Client: The target is the rod shape-determining protein from Bacteroidota: MIRLFKKVQIHVKFYRNEIEVTRVDTNRCIKRSTNHLFSTDRLVIADFHNAEYHLTSLIKELMEGKSMVINKLIMIMQQMIEYPDGLSETEKRALRDLAEHAGAVEVYVLDHSKEINNQNLQDLINKN
The starting design is a nanobody: QVQLVETGGGLVQAGGSLRLSCAASGSTSRIAISGWFRQAPGKEREFVATIRRFTGDTYYADSVKGRFTISRDNGKNMVYLQMHSLKPEDTAIYYCAALLSVYGGSDEPYFYWGQGTQVTVSS

Backbone model:
């Protein structure tokens, strides 16, 4: 059996024009806003290209250039802005596509209401 | 639903060069990582190189760093392995592999393998 992939879990929180990335195994965290705006008052991910650029730069920094092993990047994409009716299917798809473009091979999408800690994060992922 | 076909293997003298190609067909839009692995007789299949489809990030086994280069052409669904400074120890069947992406809550990403191409490096 070939065991080729190191699993790397990244929790990504989206705020208006700001992204927080946390590498779960090390607790390394980067939270940074951008002048290349990707949000509007109505949508957190309104400019996909600008969101992609910002996210991918943060992922590169978070990984510290280390991709010495095939990494199975697992991204938990969480939109932190409160909506009365939660995320639309279009908003969920934007987050999914964004994760894949940033290098994820497994993607989870959450809205603001889900409190994530070490315990329930592993419960979410280990259902696989 | 992904088929991978390797070409470019053959016999080459030590110190020589060879370029392997892998053509992907089928549901190729889901490929997240492409790579090359090799298996020498009597040994376990071992990692050689990978490339991430979207970011282009590459990774190499220590034994091939500086000698092998992986690259891709996403428009043609092609992945390449350029091998230089070949050694007899590089003799193996070389396999193209692809890892498909999944949306959360499903099974582990599925690996697809090509049928392999023989590389033989003579003294």
């Amino acid at each position: 059996m070939i065991r080729l992939f190191k699993k790397v879990q990244i929790h990504v929180k989206f705020y208006r024009n700001e992204i927080e990335v946390t590498r779960v195994d090390t607790n390394r965290c980067i939270k940074r806003s951008t002048n290349h705006l990707f949000s509007t008052d109505r949508l957190v991910i309104a400019d996909f290209h600008n969101a992609e650029y910002h996210l991918t730069s943060l992922i590169k920094e978070l990984m510290e250039g280390k991709s010495m092993v095939i990494n199975k990047l697992i991204m938990i994409m969480q939109q932190m802005i409160e909506y009365p009716d939660g995320l639309s299917e279009t908003e969920k798809r934007a987050l999914r596509d964004l994760a894949e473009h940033a290098g994820a091979v497994e993607v989870y999408v959450l809205d603001h209401s889900k409190e994530i800690n070490n315990q329930n994060l592993q419960d979410l992922i280990n259902k696989n | 639903q992904v088929q991978l076909v390797e070409t470019g293997g053959g016999l080459v003298q030590a110190g020589g060069s060879l370029r392997l190609s892998c053509a992907a067909s089928g549901s190729t839009s889901r490929i997240a990582i492409s790579g090359w692995f090799r298996q020498a007789p009597g040994k376990e299949r071992e990692f050689v190189a990978t490339i991430r489809r979207f970011t282009g990030d590459t990774y190499y086994a220590d034994s091939v760093k500086g000698r092998f280069t992986i690259s891709r052409d996403n428009g043609k669904n092609m992945v390449y392995l350029q091998m230089h400074s070949l050694k007899p120890e590089d003799t193996a069947i070389y396999y193209c592999a692809a890892l498909l992406s999944v949306y959360g809550g499903s099974d582990e990403p599925y690996f697809y393998w090509g049928q392999g191409t023989q590389v033989t490096v003579s003294s």

Consultant: Every structure and binding effect described here is a computational prediction rather than a measurement.

Client: Numbering sequentially along each chain, the first step edits the binder's CDR3: G to H at position 104 and S to Y at position 106. Would it hold the target more firmly?

Consultant: No, less firmly, by prediction. Neither the start nor this variant settles into a reliable pose, so no contacts explain the decline. The start remains the working design.

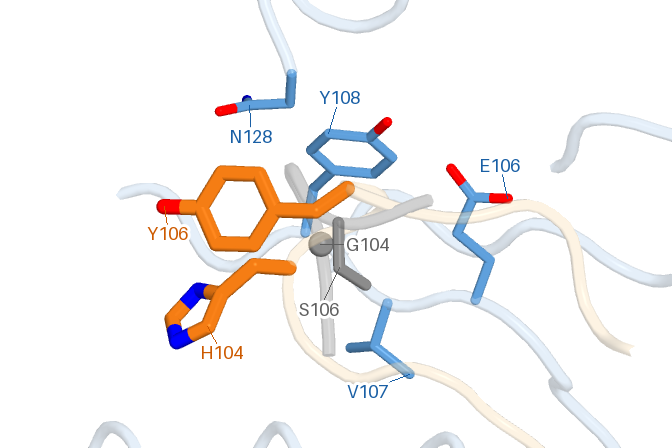
G to H at 104 and S to Y at 106, near target E106, V107 and Y108, with old side chains gray, new ones orange and target residues blue. Here and below, any dashes link polar atoms that lie close in one sampled model; the text follows the consensus of the predictions, so the two can differ.

Client: How do you rate A to Y at position 32 in CDR1, with V to Y at position 102 in CDR3?

Consultant: Harmful to predicted binding, most likely. Both add aromatic bulk, but the placement stays too uncertain to say why that fails. Neither is kept.

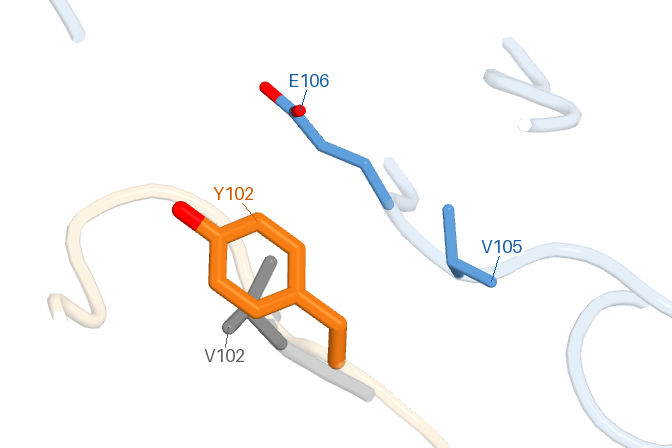
V to Y at 102, near target V105 and E106.

Client: Take R to Y at position 52 and Y to E at position 59 in CDR2, plus F to I at position 111 in CDR3. Affinity-enhancing or reducing?

Consultant: Expected to be reducing. There is still no dependable interface to interpret, and the working design stays as it is.

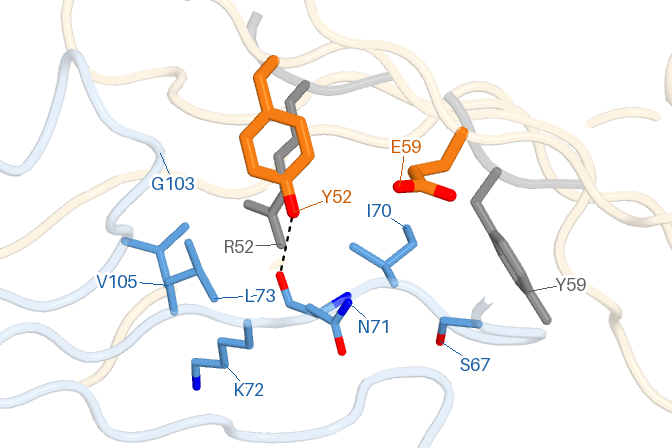
R to Y at 52 and Y to E at 59, near target S67, I70, N71 and G103.

Client: With T to N at position 55 in CDR2 and V to S at position 102, would the grip be firmer?

Consultant: No, it is predicted to be weaker. These more polar side chains leave the pose unresolved, so the cause is unclear. Both are dropped.

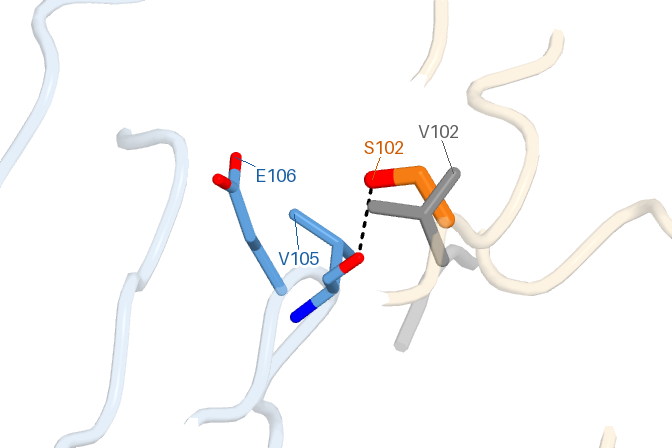
V to S at 102, near target V105 and E106.

Client: What is your rating of G to Q at position 104 alone?

Consultant: Beneficial, most likely, and the prediction now has a well-defined pose. Binder Q104 lies along a target strand, pairing backbone to backbone with V107, resting against Y108 and V109, and hydrogen bonding to the backbone of V109. Glutamine is less flexible in its backbone than glycine and adds a polar side chain, which may secure this pairing. Histidine gave no such pose, though it came with another edit. This becomes the working design.

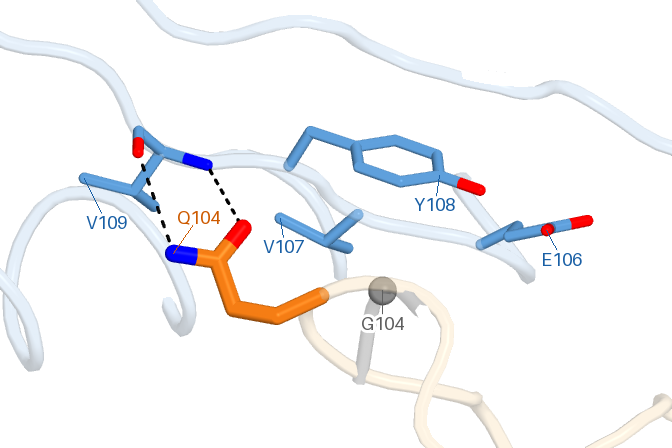
G to Q at 104, beside target V107, Y108 and V109.

Client: Do I to V at position 33 in CDR1 and R to T at position 52 enhance or reduce affinity?

Consultant: They are expected to do neither. The shorter valine only grazes target V105, which isoleucine sat against. Threonine gives up arginine's hydrogen bonds to the target backbone at N71 and G103, while binder W113 picks up target M1. Those bonds therefore seem dispensable. The edits are not kept.

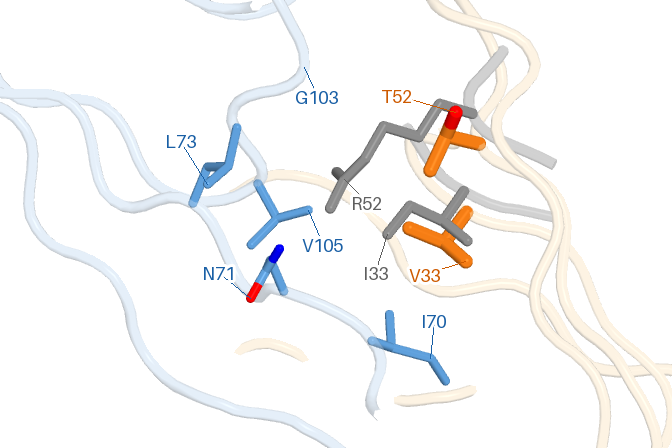
R to T at 52 and I to V at 33, near target N71, G103 and V105.

Client: Would I to L at position 33 make the hold firmer?

Consultant: No, the modelled hold is about as firm as before. Leucine has the same size and greasy character as isoleucine, and it also meets target V105. Binder D57 gains a contact with target V69, to no evident benefit. The working design keeps isoleucine.

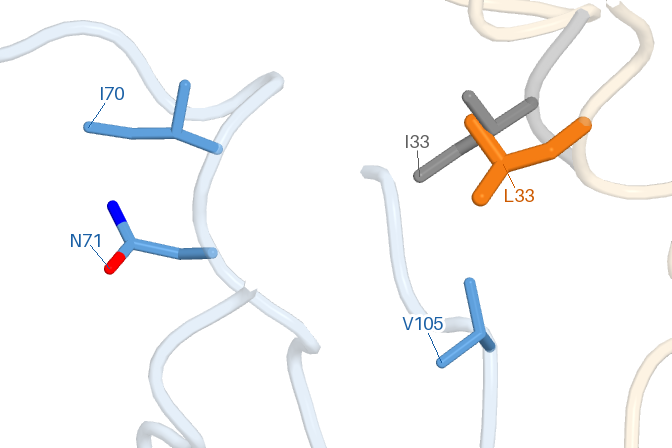
I to L at 33, near target I70, N71 and V105.

Client: How does V to W at position 102 rate?

Consultant: Very harmful to predicted binding, most likely. Binder V102 makes backbone hydrogen bonds with target V105 and V107 and nestles against E106. With tryptophan, the complex no longer has a trustworthy pose. Valine favors an extended strand, and the large ring probably disrupts that close pairing. Valine stays.

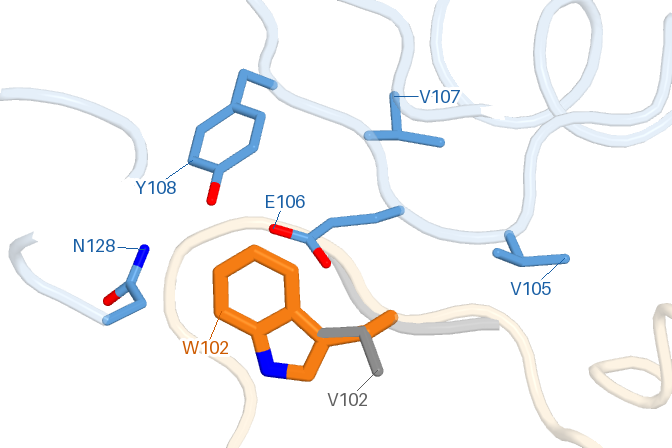
V to W at 102, near target V105, E106, V107 and Y108.

Client: Next come T to I at position 50 and R to K at position 52, both in CDR2. Enhancing or reducing?

Consultant: Expected to be enhancing. Threonine merely brushed target I70, whereas isoleucine sits snugly against it. Lysine retains the hydrogen bond to the target's N71 backbone but lets go of G103, and binder A32 loses target V105. Better hydrophobic packing is a plausible cause, though the edits cannot be separated. Both enter the working design.

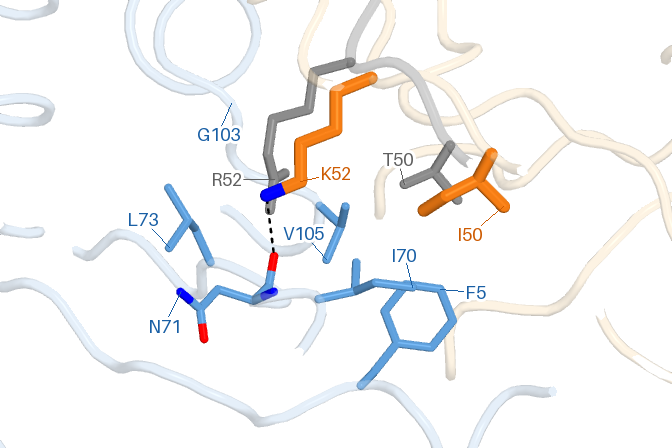
R to K at 52 and T to I at 50, near target F5, I70, N71 and G103.

Client: Would the binder hold on more firmly with I to M at position 33 and D to G at position 107 in CDR3?

Consultant: Yes, more firmly, the prediction says. Flexible methionine reaches target I70, where isoleucine had been touching F5 and V105. Position 107 has no lasting target contact either way. Elsewhere, binder E108 forms a salt bridge with target K7, and framework residue F37 shifts from target M1 to L4. The gain could come from repacking or from a freer, less acidic CDR3. Both edits carry forward.

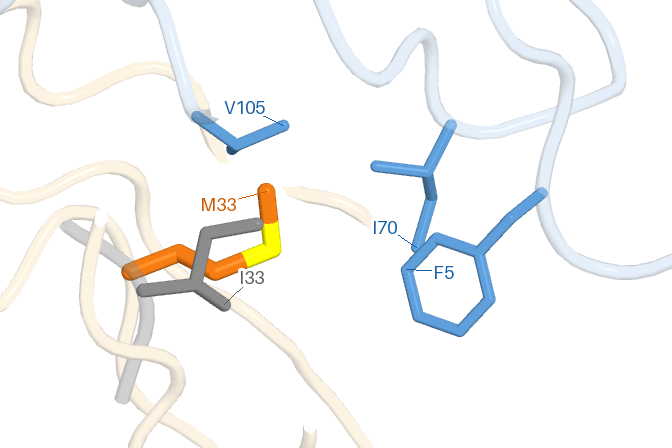
I to M at 33, near target F5, I70 and V105.

Client: Rate K to G at position 52, F to Y at position 54 in CDR2, and P to K at position 109 in CDR3.

Consultant: Beneficial to computed binding, most likely. Proline simply leaned on target E106, while lysine forms a salt bridge with it. Tyrosine lies against the target's helical E100 and H101, as phenylalanine did. Glycine gives up the bond to target N71 and only skims V69.

The surroundings also shift. Binder M33 and I50 gain target V69, and binder F47 trades I70 for F5, while binder R30 loses E100 and F37 loses L4. The charge pair and the repacking may both help, but no edit can take sole credit. All three join the working design.

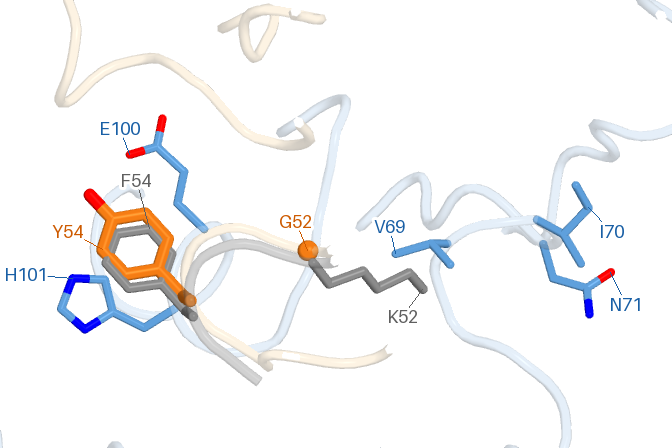
F to Y at 54 and K to G at 52, near target V69, N71, E100 and H101.

Client: Are Y to E at position 54 and T to D at position 58, both in CDR2, enhancing or reducing?

Consultant: Expected to be strongly reducing, with no convincing pose left. The ring against target E100 and H101 gives way to an acid, which E100 may repel. Binder T58 had only a glancing contact with target V69, but its replacement could matter too. Neither is kept.

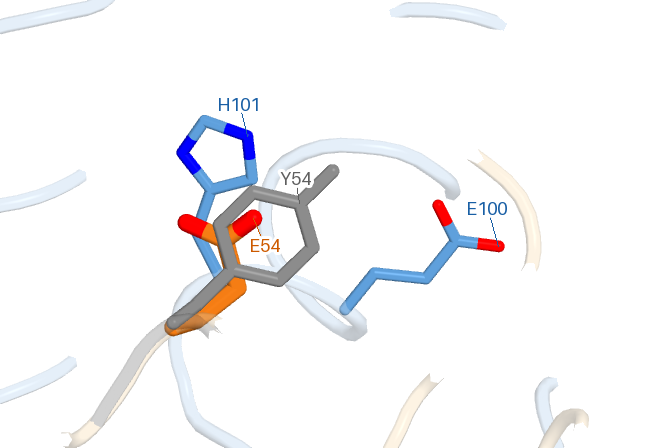
Y to E at 54, laid onto the earlier design's pose, near target E100 and H101.

Client: Would D to S at position 57 in CDR2 and K to P at position 109 give a firmer hold?

Consultant: No, a far weaker one is predicted. Serine loses aspartate's hydrogen bond to the target's M68 backbone. Proline touches target V105 and E106 but cannot form the salt bridge. Binder M33 and I50 slide from target V69 to I70, binder F47 loses F5, and binder S101 gains V105. Earlier working designs tolerated this proline, so the drop may reflect losing both polar links together. The working design is unchanged.

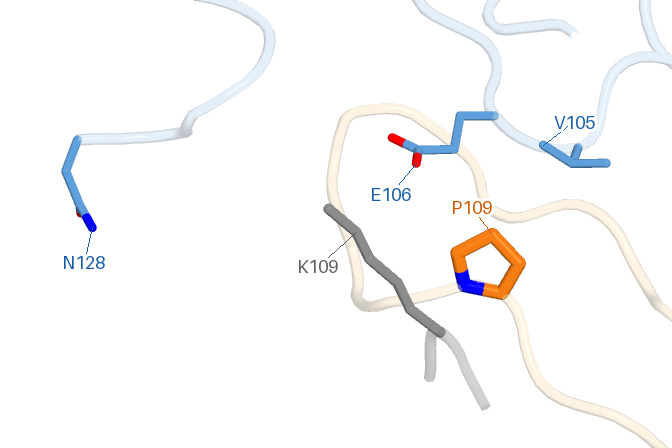
K to P at 109, near target V105 and E106.

Client: How would you rate Y to R at position 54 with T to A at position 58?

Consultant: Very harmful, most likely, and the predicted pose again becomes unreliable. Arginine could in principle pair with target E100, yet neither charge works here. That suggests the aromatic ring against E100 and H101 matters. However, both variants also replace binder T58, which might support the loop despite hardly reaching target V69. Both edits are discarded.

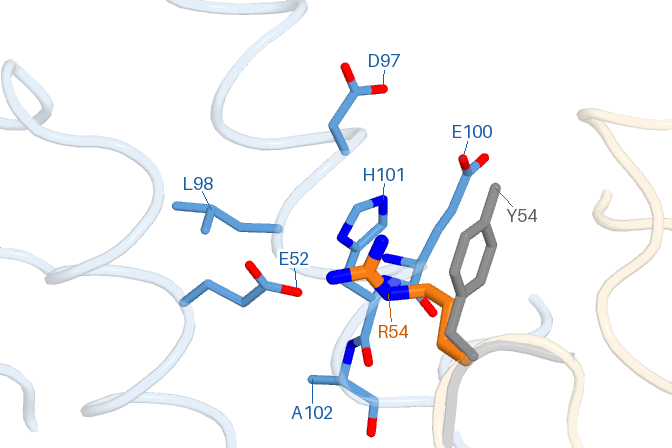
Y to R at 54, laid onto the earlier design's pose, near target D97, E100 and H101.

Client: And A to S at position 32 with T to A at position 55: enhancing or reducing?

Consultant: Expected to be sharply reducing. Serine still meets target V105, but brings a polar hydroxyl to a greasy side chain. Alanine scarcely reaches target M68, which threonine rested against. Binder F111 also loses target F5, although binder D57 adds hydrogen bonds to target S67 and the V69 backbone. Those bonds apparently cannot make up for poorer hydrophobic packing. The edits are not kept.

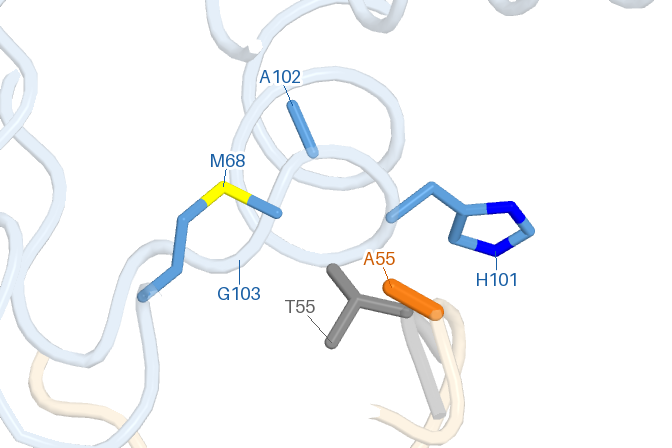
T to A at 55, near target M68, H101 and G103.

Client: Which design is best overall?

Consultant: The working design from step 11, with M33, I50, G52, Y54, Q104, G107 and K109. It has a confidently modelled interface and is predicted to bind far better than the start.
Its sequence is: QVQLVETGGGLVQAGGSLRLSCAASGSTSRIAMSGWFRQAPGKEREFVAIIGRYTGDTYYADSVKGRFTISRDNGKNMVYLQMHSLKPEDTAIYYCAALLSVYQGSGEKYFYWGQGTQVTVSS

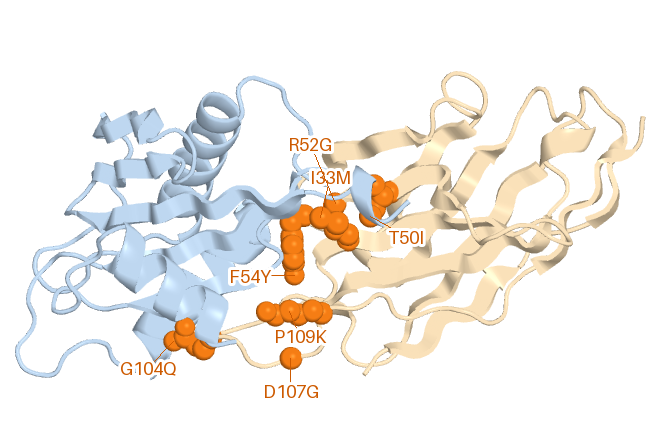
The whole final complex, with the target pale blue, the binder pale orange and side chains that differ from the start as orange spheres.

Client: What does this target want from a binder?

Consultant: The predictions favor a CDR3 that pairs with the target backbone from V105 to V109, using a compact valine at binder position 102 and glutamine at 104. Binder Y103 rests against target R96, V107 and V109, S101 hydrogen bonds to target E100, and a positive residue at 109 complements target E106.

They also favor nonpolar cover for the target's greasy patches. Binder M33, I50 and Y59 meet V69 and I70, binder A32 and L99 meet V105, and binder F37, F47 and F111 cover M1, L4 and F5. In CDR2, the preferred residues are an aromatic at 54 against target E100 and H101, with T55 and D57 engaging M68. Position 52 needs no long side chain.

The predictions argue against a bulky ring at binder position 102. On the evidence of paired edits only, they also disfavor a charge at 54, replacing T58, a polar 32 with a smaller 55, and giving up D57 and K109 together.